The target is a fibronectin type-III domain-containing protein from Xiphophorus maculatus.

Target sequence: GVKQVVTNLSVFNVTTSSLFVYWTKPKGNSSFYRVHWKGGRINDQINVSETSLTISNLTAGEQYTITVSAVAADKLTEGKSETVVIYTSK

Starting nanobody, numbered sequentially along the chain: QVQLQESGGGLVQPGGSLRLSCAASGSDVEDYVAGWYRQAPGKQREPVAISVSEDVLRYAEPVKGRFTISRDNAQNKVYLQMNSLKPEDTAVYYCWLRSHETGAESWGQGTQVTVSS

Predicted complex (target, then binder):
């Protein structure tokens, strides 16, 4: 079947220590989304069922690479990730 | 292809309130991320508030606690209640929708809000 691809990954309300990301769910059924963020010494991920997440406890003035991918209902098929690069506020 | 029309802008004194309304046609607002953006003269358009769903609302820091975004799915409208208005809130305010299914965006034509004594 068609690979499930997260689209329109967007960032809102960037502060010195946090940011809000949201995206468009792909067509088809997804079990969850995998959100990964990396910047400085931080390299974390979480699985969420919603299409948004507040990422907290970030370092100020640091570049973060944030990726989101959908994991299909079979929990084995992971779609292509969508990436955004953002700096937290100073 | 959703069409958007804002209303409710105007001239108001500092400390006053306005309620902006965005009427949508052609599609149901329930199927969209909804939001309000603003653009002051000489500045870039900036986000003010978004509603990813009825329960997931986010606000830009300068308006948090003063502005409230909401929806009326039955009337197919999106609102922005603006309280405790300040001169720095003066801008053209735009209604914005992004389809949950496709990511397609639609913008209204904007409504002027002027906060001045």
């Amino acid at each position: 079947g068609v690979k499930q691809v997260v689209t329109n990954l967007s960032v809102f309300n960037v502060t010195t220590s946090s940011l809000f990301v949201y995206w468009t769910k792909p067509k088809g059924n997804s079990s969850f989304y995998r959100v990964h963020w990396k910047g400085g010494r931080i390299n974390d991920q979480i699985n969420v069922s919603e299409t948004s997440l507040t990422i907290s406890n970030l370092t100020a003035g640091e570049q973060y690479t944030i990726t989101v991918s959908a994991v299909a209902a079979d929990k084995l098929t992971e779609g292509k990730s969508e990436t955004v690069v953002i700096y937290t506020s100073k | 292809q959703v069409q958007l029309q804002e209303s409710g802008g105007g001239l108001v004194q500092p400390g006053g309130s306005l309620r902006l309304s965005c009427a949508a046609s052609g599609s149901d607002v329930e199927d969209y991320v909804a939001g309000w953006y603003r653009q002051a003269p000489g500045k870039q358009r900036e986000p003010v508030a978004i509603s990813v769903s009825e329960d997931v609302l986010r606000y830009a820091e300068p308006v948090k606690g003063r502005f409230t975004i909401s929806r009326d799915n039955a009337q197919n409208k999106v609102y922005l209640q603006m309280n405790s208005l300040k001169p720095e809130d003066t801008a053209v305010y735009y209604c914005w929708l992004r389809s949950h299914e496709t990511g397609a965006e639609s913008w209204g034509q904007g409504t002027q809000v002027t906060v001045s004594s």

None of these binders has been made or assayed; all structures and binding effects are predictions.

The first variant combines Val56→Ile in the binder's CDR2 loop with Arg98→Gln and His100→Asp in CDR3, and predicted binding is reduced. In the starting design, Val56 rests against target Phe20, Arg98 hydrogen-bonds to target Ser10 and the Asn8 backbone, and His100 grazes target Thr24 and Lys25. The shorter glutamine may miss arginine's partners, but the variant cannot be placed reliably enough to tell.

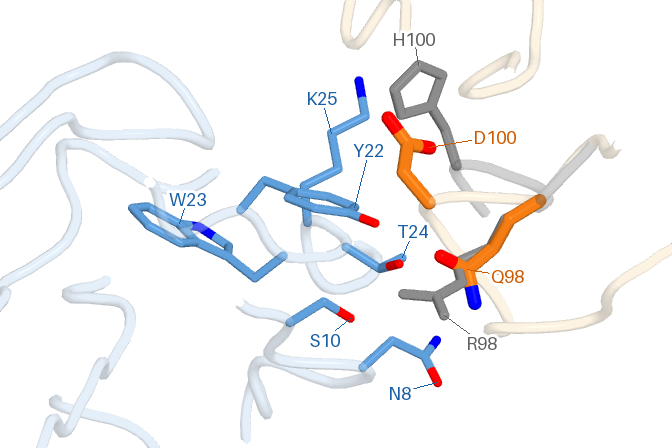
Arg98→Gln and His100→Asp near target Asn8, Ser10, Thr24 and Lys25, with old side chains gray, new ones orange and target residues blue. Each close-up shows one of several predicted models, with close polar atoms joined by dashes; the text goes by what most predictions agree on, which may be fewer bonds.

His100→Glu alone is computed to be unfavorable. It puts a negative charge where histidine only brushes target Thr24 and Lys25. No dependable binding orientation emerges, and such faint original contacts do not explain why.

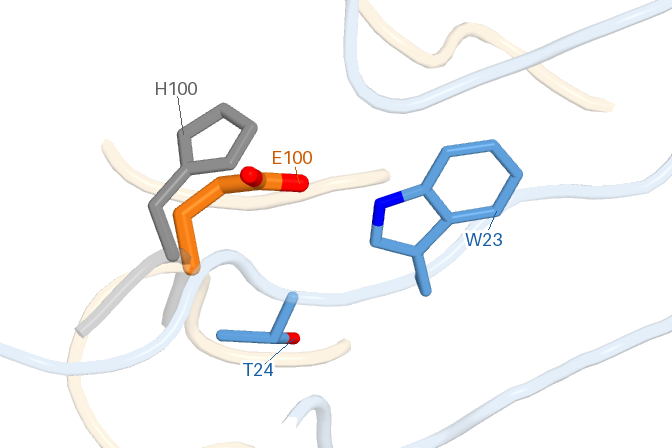
His100→Glu beside target Trp23 and Thr24.

With Val33→Lys in CDR1 and Ile50→Arg and Tyr59→Val in CDR2, the nanobody is less likely to bind, by the model. Val33 touches target Tyr22, Ile50 lies against target Phe12, Phe20 and Tyr22, and Tyr59 bonds through its backbone to target Asn13. The new arrangement is uncertain, but burying two long, charged side chains on this aromatic patch would probably be costly.

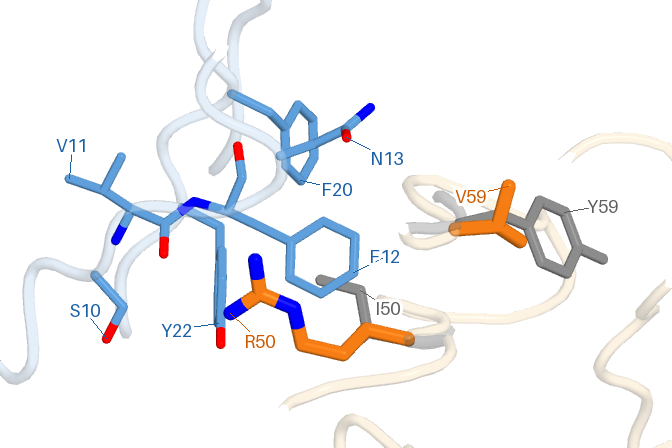
Ile50→Arg and Tyr59→Val by target Phe12, Asn13, Phe20 and Tyr22.

Pairing Arg98→Tyr with His100→Val reduces predicted binding. A rigid tyrosine may be unable to reproduce arginine's hydrogen bonds to target Asn8 and Ser10, although the new contacts are unresolved and valine could share the responsibility. The starting design remains the parent sequence.

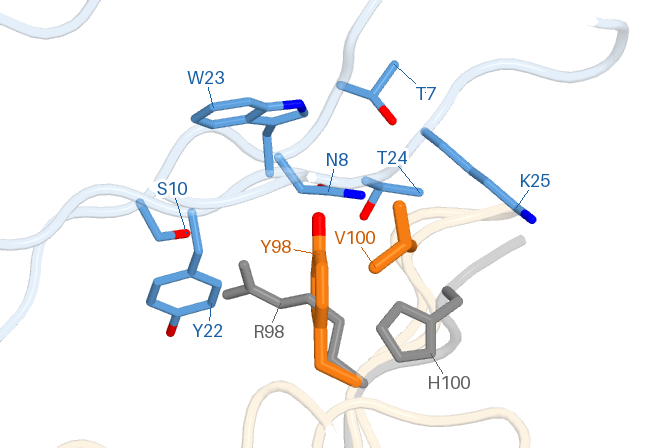
Arg98→Tyr and His100→Val near target Asn8, Ser10, Tyr22 and Thr24.

The CDR3 substitutions Arg98→Val, His100→Glu and Glu101→Arg together greatly improve predicted binding. The nanobody shifts on the target. Val98 packs against target Thr24, Glu100 hydrogen-bonds to target Tyr22 and Thr51, and the Arg101 backbone bonds to target Lys25, where Glu101 made only glancing contacts nearby. Target Asn8 and Ser10, formerly held by Arg98, now bond to the binder's framework Tyr37. Meanwhile, Val56 leaves target Phe20 and Arg58 loses its bond to target Thr54.

Since Glu100 is unfavorable alone, its value appears to depend on its neighbors; perhaps a smaller residue at 98 lets the binder settle where glutamate can reach two hydroxyl groups. All three substitutions enter the parent sequence.

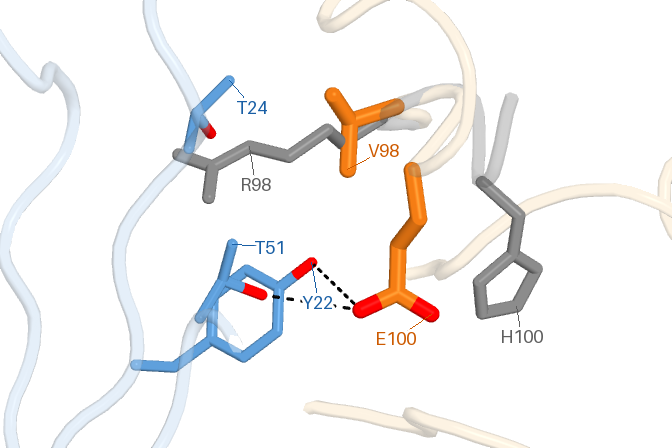
Arg98→Val and His100→Glu with target Tyr22, Thr24 and Thr51.

A variant carrying Ile50→Val and Arg101→Lys is computed to be strongly unfavorable. Both changes are conservative, yet the complex becomes ill-defined. Ile50 now contacts target Phe12 and Tyr22, and losing one methyl group may loosen that fit. Lysine could in principle keep the backbone bond to target Lys25, but the two effects cannot be separated.

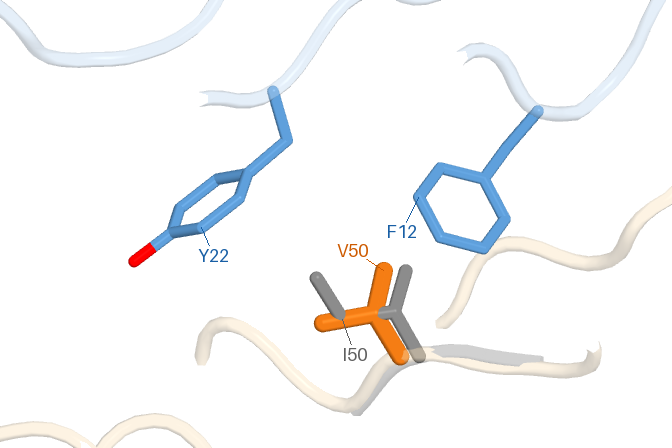
Ile50→Val next to target Phe12 and Tyr22.

Trp96→Asn with Glu105→Thr, both in CDR3, reduces predicted binding. The broad tryptophan ring covers target Asn8 and Tyr22, whereas asparagine scarcely reaches Asn8. Glu105 hydrogen-bonds to target Thr7 and Thr24, whereas threonine merely skims Thr24. Binder Tyr37 also loses its bonds to target Asn8 and Ser10, suggesting that shortening these side chains unsettles neighboring contacts too.

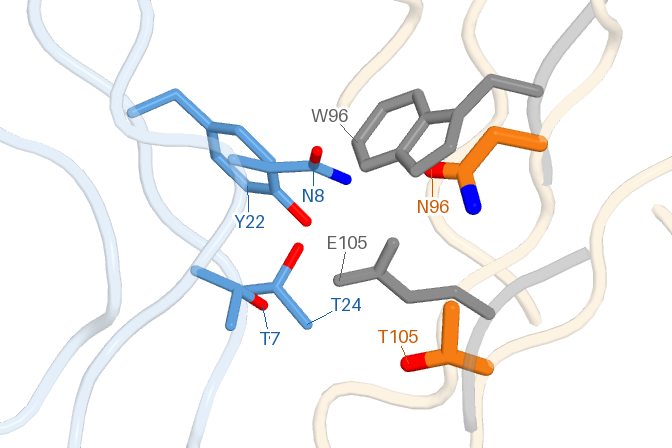
Trp96→Asn and Glu105→Thr facing target Thr7, Asn8, Tyr22 and Thr24.

Combining Ile50→Asp, Arg101→Ser and Gly103→Asn makes the nanobody far less likely to bind, by the model. No trustworthy placement is found. Aspartate would have to shed water to take isoleucine's place against target Phe12 and Tyr22, with no opposite charge on those rings to compensate. Adding a side chain at Gly103, close to target Thr24 and Lys25, may also disturb CDR3.

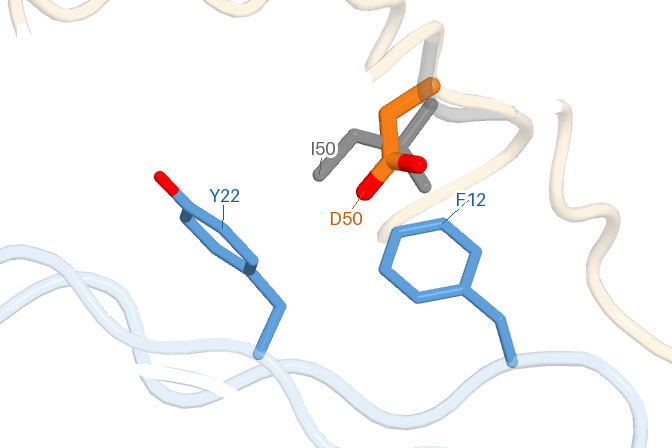
Ile50→Asp beside target Phe12 and Tyr22.

Ile50→Asn by itself sharply reduces predicted binding. Here the effect belongs to one position. Asparagine is uncharged and not much smaller than isoleucine, yet the binder no longer docks convincingly. Target Phe12 and Tyr22 appear to need a nonpolar partner.

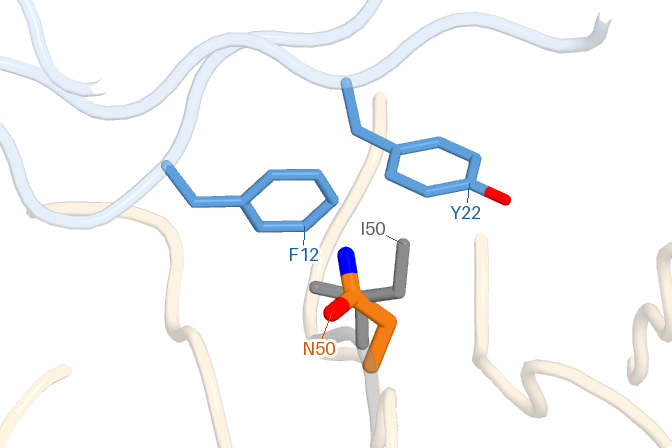
Ile50→Asn against target Phe12 and Tyr22.

The set Tyr59→Leu, Val98→Pro and Gly103→Thr is computed to be highly unfavorable. In the parent sequence, the Tyr59 backbone bonds to target Asn13, Val98 meets target Thr24, and Gly103 lies at the edge of the interface. The variant's contacts are unclear. Proline and the loss of glycine both restrict the backbone, so a distorted CDR3 is one possible cause.

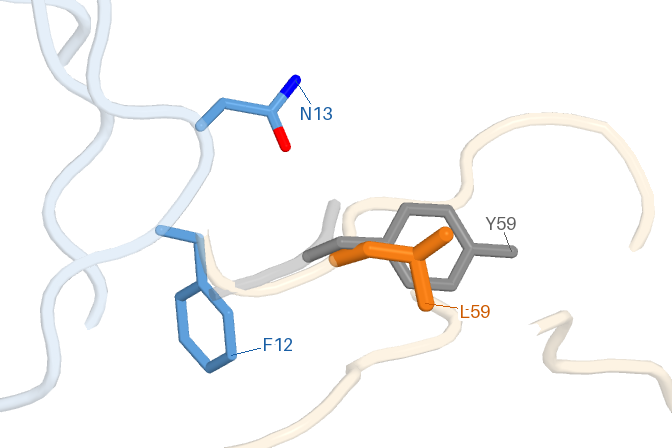
Tyr59→Leu near target Phe12 and Asn13.

Val56→Lys, in CDR2, improves predicted binding. Valine has no persistent contact in the parent sequence, while lysine reaches target Phe20, plausibly laying its hydrocarbon stem on the ring and leaving its charge in water. The gain comes despite the loss of hydrogen bonds from Arg101 to target Lys25 and from Glu105 to target Thr7. Lys56 is carried forward.

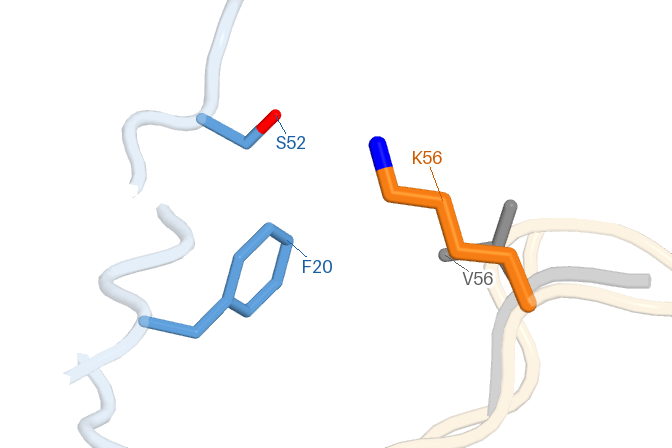
Val56→Lys with target Phe20 and Ser52.

Tyr32→His, together with the reversions Lys56→Val and Val98→Arg, greatly reduces predicted binding. Neither residue at CDR1 position 32 holds a target contact. The binder shifts, and Val56 touches target Phe20 as lysine did. Arg98 keeps the contact with target Tyr22 that valine has in this parent sequence and reclaims target Asn8 and Ser10, while Tyr37 loses its bonds to both. An added bond from Glu100 to target Thr24 does not compensate. Arg98 and Tyr37 seem to compete for the same partners.

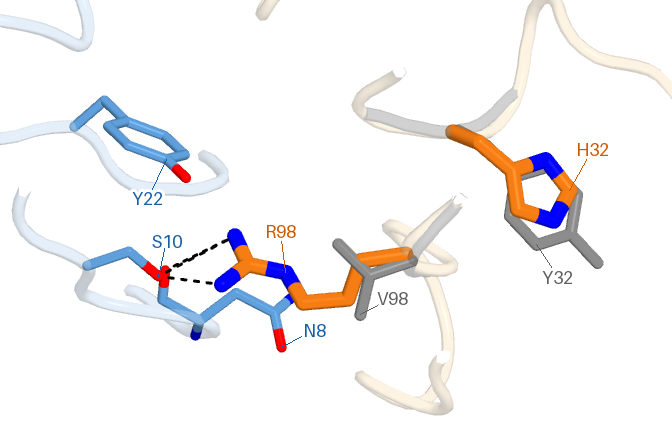
Val98→Arg and Tyr32→His, shown with target Asn8, Ser10 and Tyr22.

With Leu57→Ile, Arg101→Gln and Gly103→Pro, the model finds binding much less likely. The original residues make only marginal contact: Leu57 with target Asn13, Arg101 with target Lys25, and Gly103 with target Thr24 and Lys25. These contacts do not account for the failure to find a clear binding mode, though proline may forbid a loop shape that glycine allows.

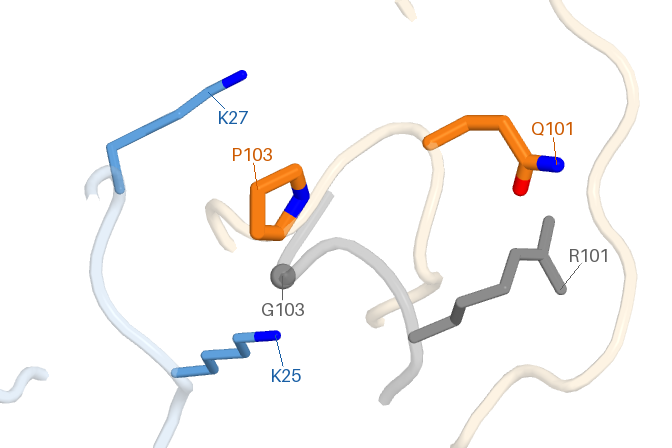
Gly103→Pro and Arg101→Gln by target Lys25 and Lys27.

Val52→Ile in CDR2 plus Ser99→Asp in CDR3 is computed to be favorable. Isoleucine sits on target Phe20 and Tyr22 as valine did, and its extra carbon may fill the space better. Position 99 has no lasting target contact before or after, but could act through loop shape, and Glu105 regains its bond to target Thr7. Either substitution could be responsible, and both join the parent sequence.

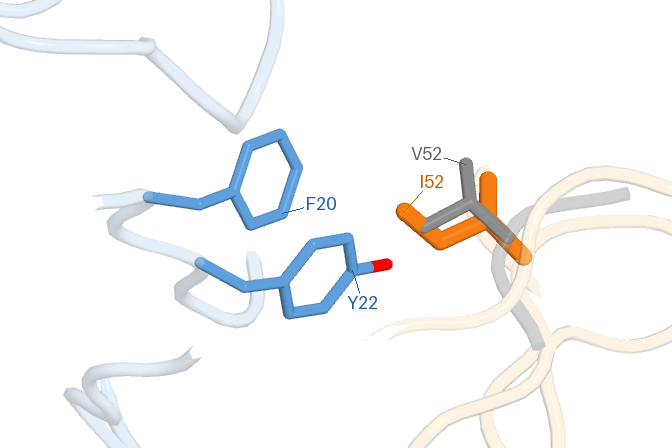
Val52→Ile over target Phe20 and Tyr22.

Predicted binding is heavily reduced by Ile52→Arg with Glu105→Leu. The variant has no well-defined position on the target, but both changes look chemically mismatched. Arginine brings charge to a nonpolar contact with target Phe20 and Tyr22, while leucine's side chain cannot accept a hydrogen bond from target Thr7.

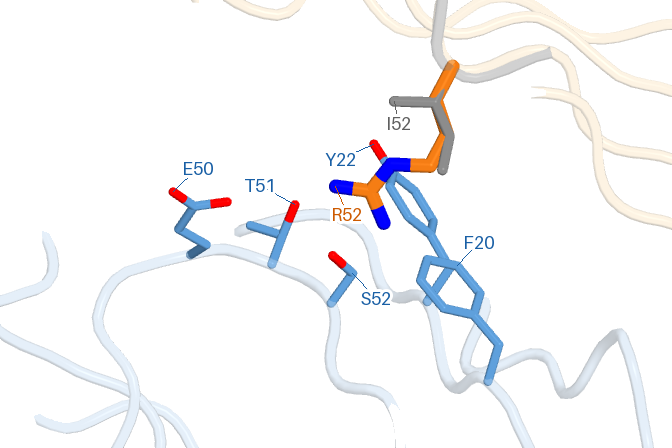
Ile52→Arg among target Phe20, Tyr22, Glu50 and Thr51.

Val33→Tyr with Ile50→Phe leaves the nanobody far less likely to bind, by the model. Tyr33 still touches target Tyr22, and Phe50 keeps target Phe12 and Tyr22 while adding Phe20. The contacts alone therefore do not explain the result. Two added rings may crowd a surface better fitted by aliphatic side chains.

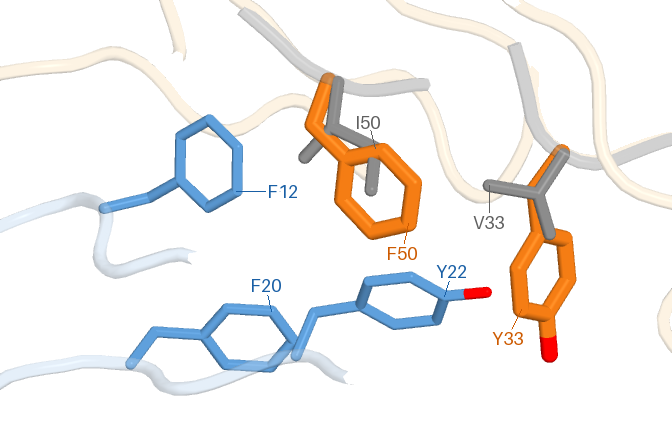
Val33→Tyr and Ile50→Phe facing target Phe12, Phe20 and Tyr22.

With Ile50→Leu and Arg58→Asn, predicted binding is essentially unchanged. Leucine matches isoleucine in size and nonpolar character and preserves the contacts with target Phe12 and Tyr22. Asn58 retains arginine's packing against target Phe12, Asn13 and Phe20 and adds a hydrogen bond to Asn13, while Glu105 slips off target Thr24. Neither substitution is kept.

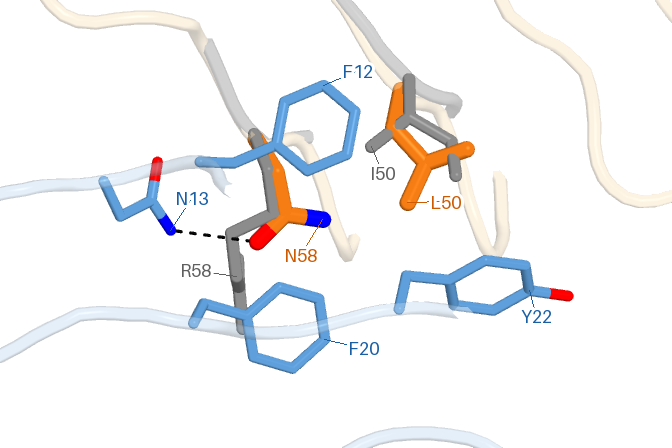
Ile50→Leu and Arg58→Asn with target Phe12, Asn13, Phe20 and Tyr22.

The best design overall carries Val52→Ile, Val56→Lys, Arg98→Val, Ser99→Asp, His100→Glu and Glu101→Arg. Its predicted binding is greatly improved over the start, and its interface is modelled with moderate confidence.

Final sequence: QVQLQESGGGLVQPGGSLRLSCAASGSDVEDYVAGWYRQAPGKQREPVAISISEDKLRYAEPVKGRFTISRDNAQNKVYLQMNSLKPEDTAVYYCWLVDERTGAESWGQGTQVTVSS

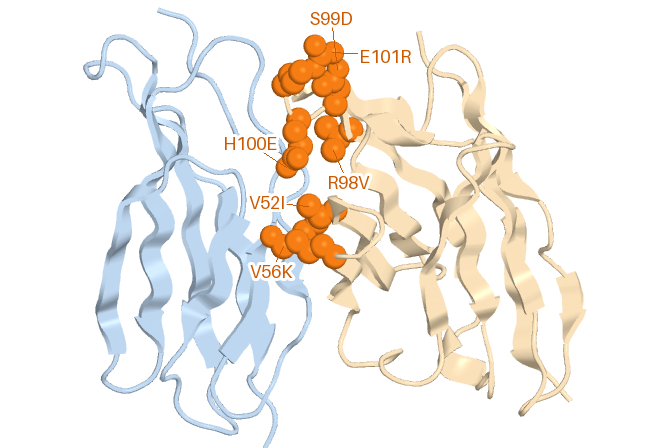
The final complex, with the target pale blue, the binder pale orange and side chains that differ from the start as orange spheres.

The predictions favor a binder that covers target Phe12, Phe20 and Tyr22 with medium-sized nonpolar side chains at positions 33, 50 and 52, supported by Pro47, Arg58 and the large ring of Trp96. Position 50 looks especially selective: isoleucine suits it, leucine appears tolerated, and every variant with a smaller, polar, charged or aromatic residue there fares worse. Lysine is preferred to valine at 56, although its contact with target Phe20 is not among those that persist in the final model.

Around that patch, the predictions favor hydrogen bonds from Tyr37 to target Asn8 and Ser10, from the Tyr59 backbone to target Asn13, from Glu100 to target Tyr22 and Thr51, and from Glu105 to target Thr7. Glu100 is favored as part of a set with the compact Val98 and Arg101. The computed outcomes argue against polar or charged residues at 33, 50 and 52, restoring arginine at 98, shortening Trp96 and Glu105, and replacing Gly103, though most of these cautions rest on variants with several substitutions at once.